Editing a minibinder against an endodeoxyribonuclease

The starting design was a helical minibinder of 93 residues, modelled with its second and third helices and the loop between them against an endodeoxyribonuclease. All structures and binding effects described here were computed, and none was measured.

Target sequence: MAASSISKSGIRNRAVAAGYRSGLEDKVQSDLTSRGVPHDYEAVKVRYSKPASHHKYTPDFRLLANGILVETKGRFMTADRTKHELIKKQHPDLDIRFVFDRSKSPISKGSKTTYASWCASRGFLFADKSVPQEWVDEPYLQSRIDALEAARA

Starting binder sequence: MSPSRRRARRFFDELFRLLEEVGMAERFSYIKEQNAKMFAEGELEPRGLVEFLVYVAGQAAERKRGRARRRLERLLRRLERFLAELERAEAAQ

The two are predicted to dock like this:
Amino acid sequence: MAASSISKSGIRNRAVAAGYRSGLEDKVQSDLTSRGVPHDYEAVKVRYSKPASHHKYTPDFRLLANGILVETKGRFMTADRTKHELIKKQHPDLDIRFVFDRSKSPISKGSKTTYASWCASRGFLFADKSVPQEWVDEPYLQSRIDALEAARA
Amino acid sequence: MSPSRRRARRFFDELFRLLEEVGMAERFSYIKEQNAKMFAEGELEPRGLVEFLVYVAGQAAERKRGRARRRLERLLRRLERFLAELERAEAAQ
């Protein structure tokens, strides 16, 4: 990307728009970019349903080489957790992984369950701070692509 | 190690041995590594590990037929019984 071609006002406008996304998202994207990892940002919408309603979910990043979807969460609230349980039940072959600021955070005050243990018990891979190199290096799997195309809004 | 932790670990080992025998171990290799480490380090309780094993056994069974599927389903039922035991024990505390 030719960041030097962006005007000062354009940079500020993007920063204002980015003010609606977490600082963690910015850090993860900067890290992926500096490492030369092919990715896109909020380019994918995934359908899912609750009994009386239908919704769309946009993962923060997709790793273009292998189809892994990455969600960054500074706070992982009950609504987020319920959403991802529904998505995983409805689209079990989607590969959605979490990057947290602090995965050892409790899911609620006083809980012995952390973001990490919640993820582990439900079969979600997670990491802290950045996308691990081993995720970047995973091979392309057609099953990830097929699952995404089946789920795409 | 508590009796529940030992039993949960034995189930973990049993399931992943079965997955190897039926050709499904590679599918779960990354999550196996993550959760084994977390369990060993005390970051995942026996109930949480068994919940994970139920999830994996179910996913594997859905993708198999014949004897492989029947073996996975038998282990899944044993895992579900153990999970129910753990849930009762926690409710009594």

The site centred on a target helix bearing A116, S117, A120 and S121, and on the stretch from G123 to F126 that followed it. Binder residues Q34, N35 and F52 made hydrogen bonds to the backbone there, with I31, M38 and L44 supplying nonpolar contact. Around this centre, the binder's R27 and R63 formed salt bridges with target D93, and its E43 with target K104. Each design was compared with the best so far, called the reference, which was initially the starting design.

With E43Y+L44I+Y55H, the binder's predicted hold on the target loosened greatly. In the reference, loop residues E43 and L44 had met target K104 and S117/A120 respectively, while Y55 on helix 3 had hydrogen-bonded to target K88 and rested against G123. The variant could not be placed reliably, and the loss could not be assigned to one edit.

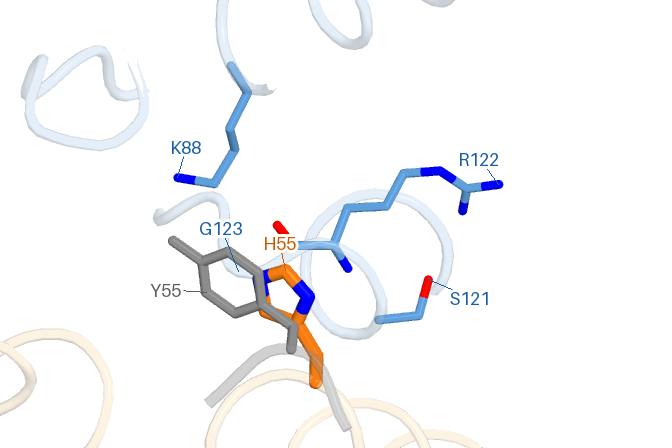
Y55H beside target K88, S121, R122 and G123, with the old side chain in gray, the new in orange and the target in blue. The close-ups each come from a single predicted structure, whose polar contacts are dashed; the description keeps to bonds found in a majority of the models.

The complex bearing Q34W was likely much looser than the reference. On helix 2, glutamine had hydrogen-bonded to the backbone of target F124 and F126. Tryptophan kept the F126 bond and reached P132, E134 and W135, but the binder shifted. Despite new contacts, including a salt bridge from binder K37 to target E134, it lost the R27 bridge to target D93 and the N35 bond to target A120. The large ring apparently fitted only by displacing the binder.

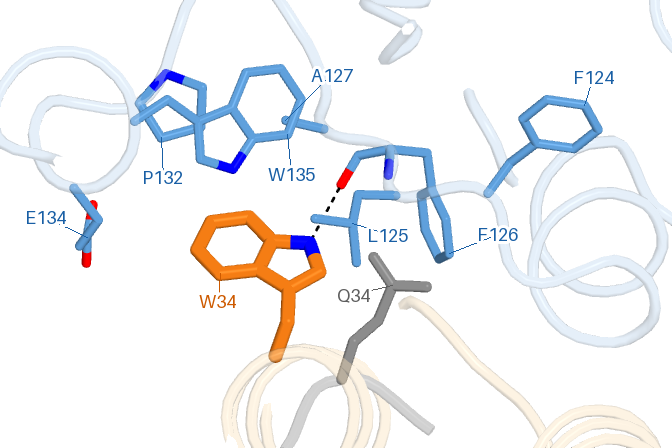
Q34W with target F124, L125, F126, P132, E134 and W135.

Predicted binding worsened with I31F. Isoleucine on helix 2 had lain against target G123 and L125. Phenylalanine touched F124 as well, but binder F52 lost its contact with G123, suggesting that the added bulk crowded a closely fitted patch.

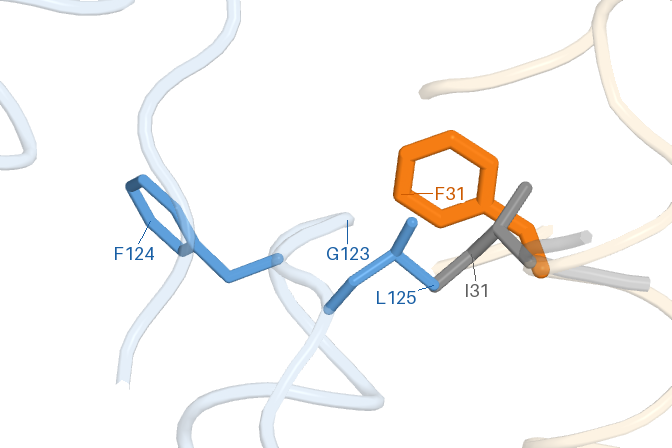
I31F with target G123, F124 and L125.

For M38Y, the computed verdict was a severely impaired binder. Methionine on helix 2 had nestled against target A116, A120 and F126. No dependable pose emerged for the variant, but a rigid ring with a polar hydroxyl plausibly suited this nonpolar surface less well than a flexible chain.

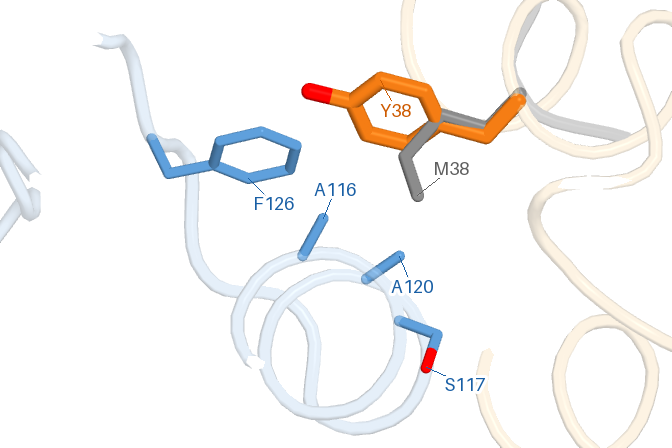
M38Y, overlaid on the earlier pose, with target A116, S117, A120 and F126.

Following N35A+M38F+E51R, predicted affinity fell sharply. Alanine could not make the hydrogen bond that N35 had made to the target's A120 backbone, position 38 again received a ring, and E51, which had only grazed target S121, reversed its charge. The binder's placement was uncertain, and these effects could not be separated.

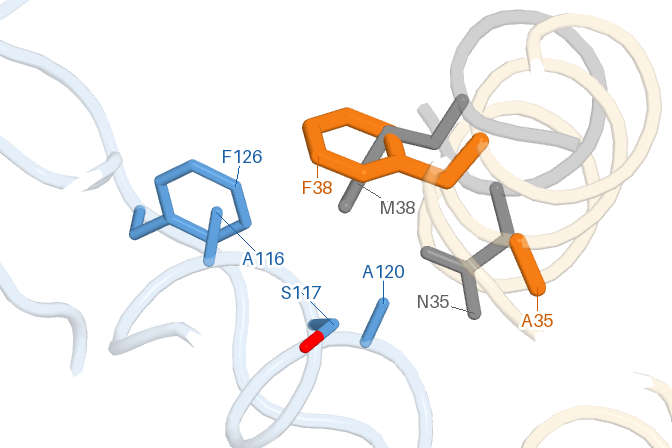
M38F and N35A with target A116, S117, A120 and F126.

When Q34V+L44I+G48K was present, the modelled grip weakened greatly. Valine lacked the amide that had bonded to the target backbone, isoleucine reshaped the side chain facing target S117 and A120, and lysine added bulk where G48 on helix 3 had skimmed S121. Any of these might have mattered, as the variant gave no trustworthy pose.

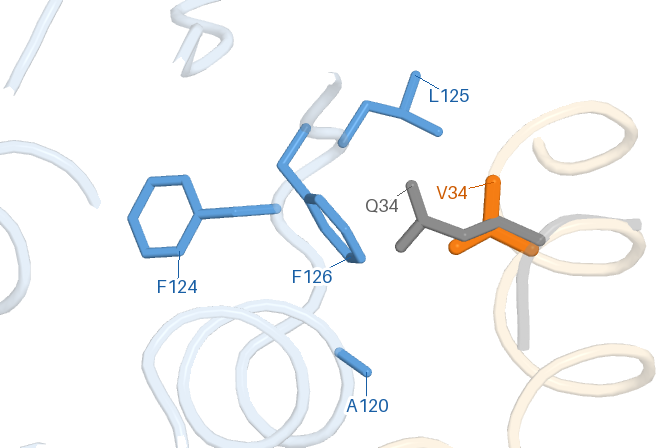
Q34V, overlaid on the earlier pose, with target A120, F124, L125 and F126.

The complex with F52R was predicted to be far looser. F52 on helix 3 had covered target S121 and G123 while its backbone hydrogen-bonded to that of S121. Arginine could in principle have kept that bond, yet no convincing arrangement was found, so the ring itself probably mattered.

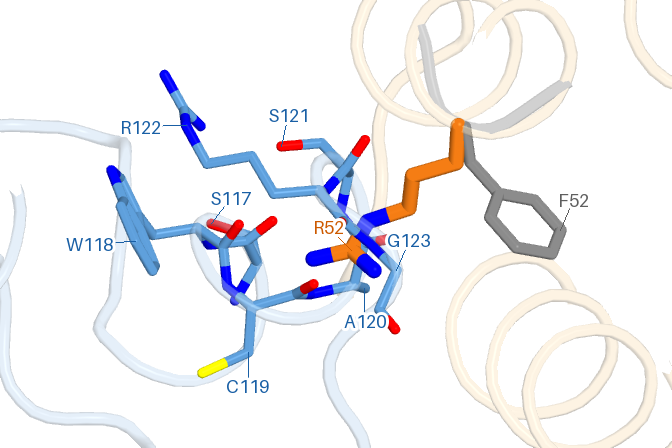
F52R, overlaid on the earlier pose, with target A120, S121, R122 and G123.

Computed binding deteriorated badly with Q34Y, and the binder's position was left unresolved. Like tryptophan, tyrosine lacked glutamine's amide, which can both donate and accept hydrogen bonds. That pairing with the backbone of target F124 and F126 appeared hard to replace.

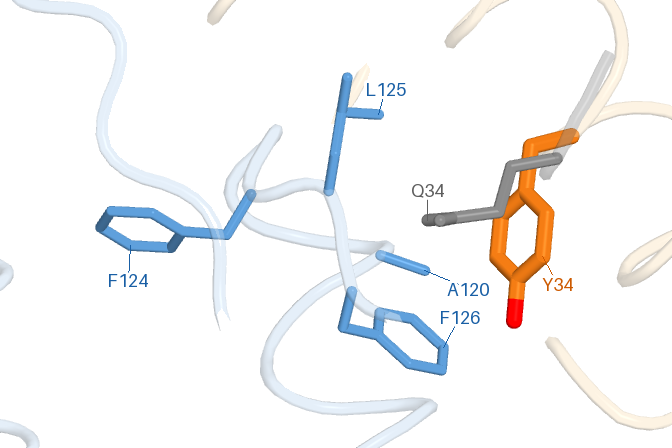
Q34Y with target A120, F124, L125 and F126.

F52I was judged, in prediction, a much poorer binder, and it too lacked a credible pose. Isoleucine kept the position hydrophobic, so hydrophobicity alone seemed insufficient. A flat ring probably lay better over target S121 and G123, since glycine leaves the backbone exposed.

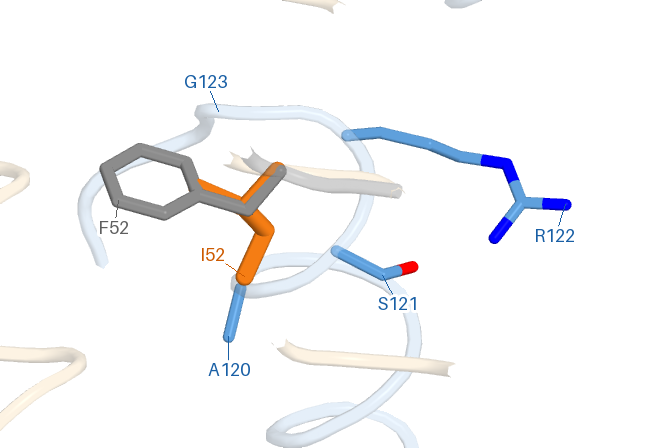
F52I, overlaid on the earlier pose, with target A120, S121, R122 and G123.

Predicted affinity increased following Y30K. Tyrosine on helix 2 had leaned on target L125 and E138. Lysine kept both contacts and added a salt bridge with E138, so its hydrocarbon stem apparently stood in for the ring while its charged tip complemented the acid. This design became the reference.

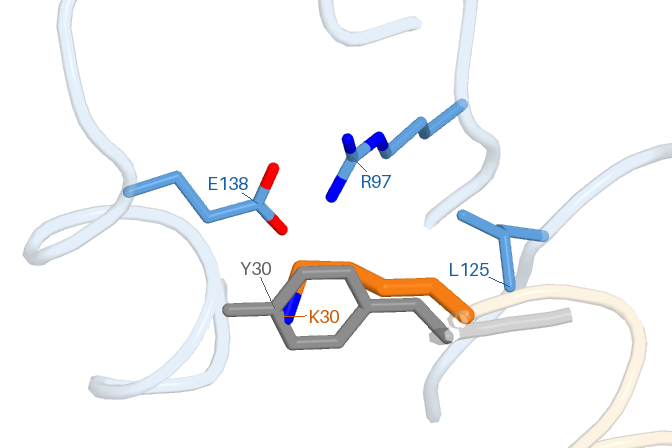
Y30K with target R97, L125 and E138.

With I31M+N35E+R63Q added, the predicted hold loosened. M31 still met target G123 and L125, but not F124, which I31 touched in this reference. E35 stayed against target A120 without the backbone hydrogen bond, which a carboxylate cannot ordinarily donate, and Q63 on helix 3 gave up the salt bridge with D93. The lost polar contacts were plausible causes, and closer contact between binder E51 and target S121 did not make up the difference.

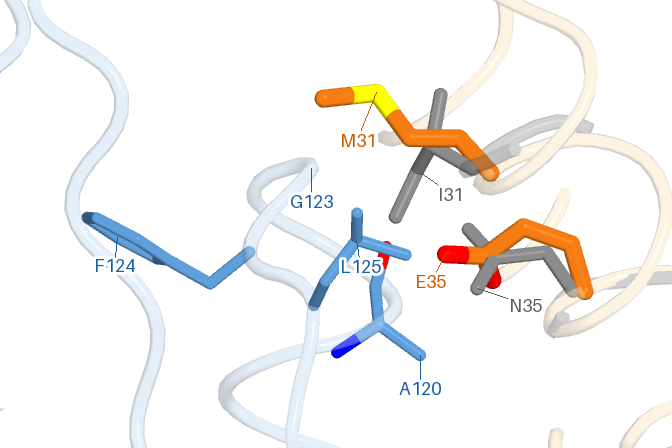
I31M and N35E with target A120, G123, F124 and L125.

The complex bearing E43Y+E51L+Q59F was likely about as tight as the reference. Y43 traded the salt bridge with target K104 for a hydrogen bond and side-chain contact. On helix 3, L51 and F59 settled against target S121 and P92, which their predecessors had only brushed. The extra contact brought no net predicted gain, and the edits were not kept. Still, E43Y was tolerated here, shifting suspicion in the first design toward L44I or Y55H.

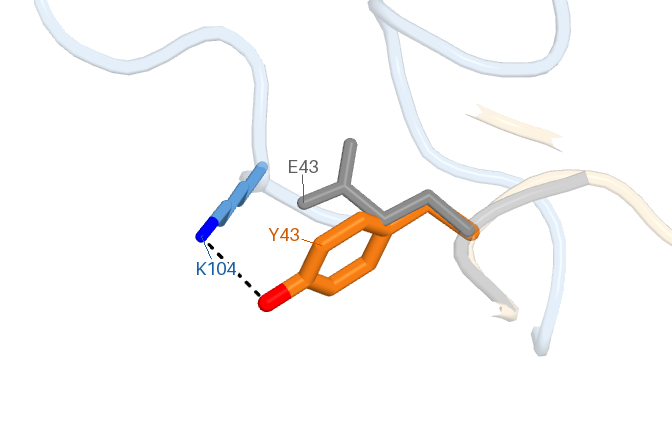
E43Y with target K104.

Modelled binding worsened greatly with Q34R+M38R+R63N. The edits removed the amide bonded to the target backbone, put a charge where methionine had faced target A116, A120 and F126, and took away a positive partner of D93. With no reliable structure, their shares in the loss remained unknown.

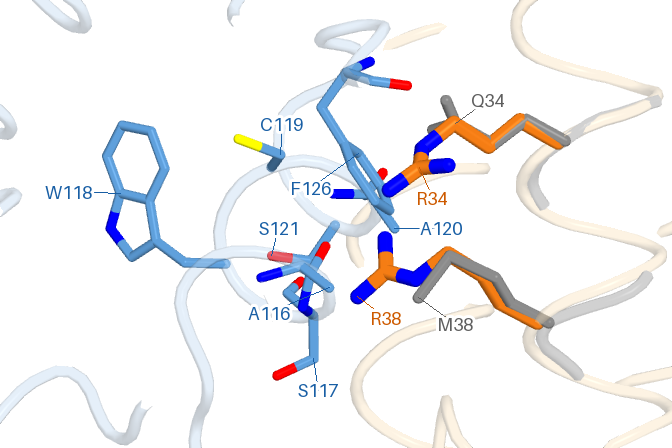
Q34R and M38R, overlaid on the earlier pose, with target A116, S117, A120, S121 and F126.

For S4D+I31T+Q59D, the computed verdict was an improved binder. The smaller T31 kept contact with target G123 and L125 while releasing F124, and binder R27 gained a hydrogen bond to the backbone of target P92. D4 on helix 1 made no lasting contact with the target, and D59, like Q59, scarcely reached P92. Less bulk at position 31 may have let the binder seat better, but no edit was tested alone. All three were carried into the new reference.

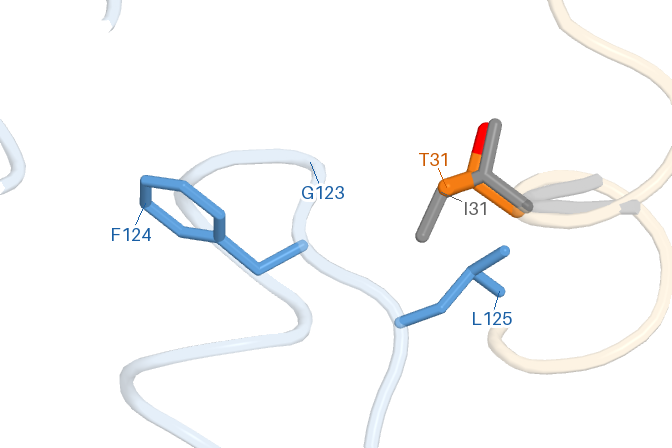
I31T with target G123, F124 and L125.

Following T31N+E43P+F52I, predicted affinity dropped steeply and no pose could be trusted. Asparagine lacked threonine's methyl group for contact near target G123 and L125, and proline removed the charge facing K104 while constraining the loop. F52I had been very damaging alone and could have sufficed, so little could be concluded about the other edits.

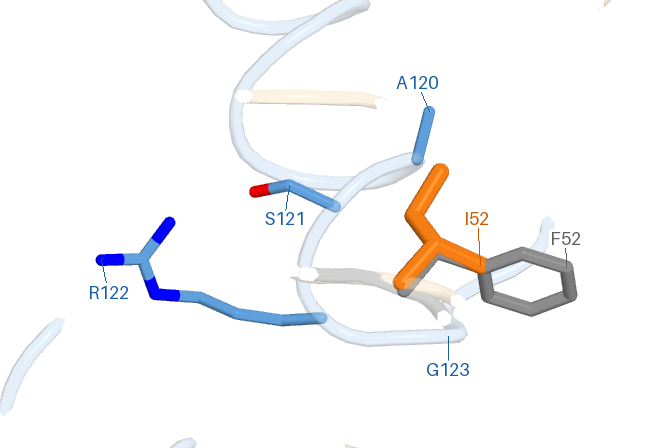
F52I, overlaid on the earlier pose, with target A120, S121, R122 and G123.

When R27Y+E51K+F52Y was introduced, the predicted hold weakened. Y27 on helix 2 hydrogen-bonded to target D93 but lost arginine's salt bridge and its bond to the P92 backbone. K51 brought a positive charge close to target R122, and binder Y55 lost its hydrogen bond to K88. Y52 preserved the contacts of F52, consistent with a preference for a ring there, although its own effect was not isolated. The reference stood.

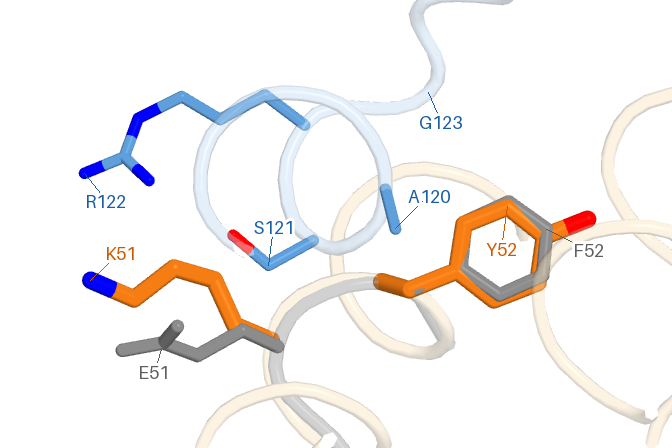
F52Y and E51K with target A120, S121, R122 and G123.

The best design overall was therefore S4D+Y30K+I31T+Q59D. It had a confidently modelled interface and was predicted to bind far better than the starting design.

Final binder sequence: MSPDRRRARRFFDELFRLLEEVGMAERFSKTKEQNAKMFAEGELEPRGLVEFLVYVAGDAAERKRGRARRRLERLLRRLERFLAELERAEAAQ

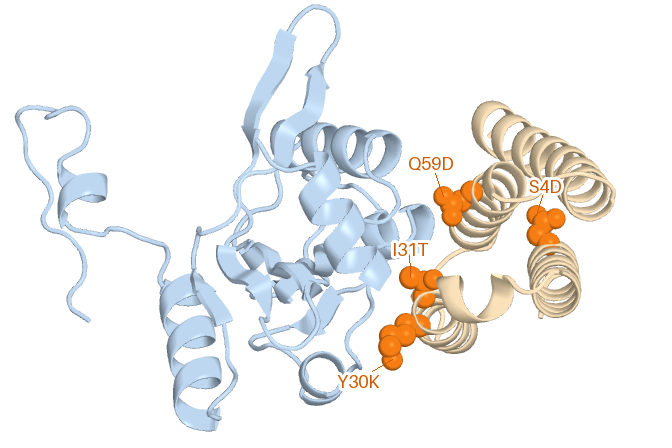
The final complex, with the target in pale blue, the binder in pale orange and the side chains changed from the start as orange spheres.

At the centre of the site, the predictions favored a close fit to the target's backbone and small side chains. This meant glutamine at binder position 34 for the backbone of F124 and F126, methionine at 38 against A116, A120 and F126, and an aromatic ring at 52 over S121 and G123. Position 31 appeared to suit a compact residue such as threonine. N35, L44 and Y55 were best retained, although they were changed only alongside other edits.

At the rim, the predictions favored complementary charge: lysine at binder position 30 for target E138 and, on less direct evidence, arginines at 27 and 63 for D93. Positions 43, 51 and 59 allowed some variation. The changes to avoid were rings at 31, 34 or 38, loss of the ring at 52 and, more tentatively, a positive charge at 51 beside target R122.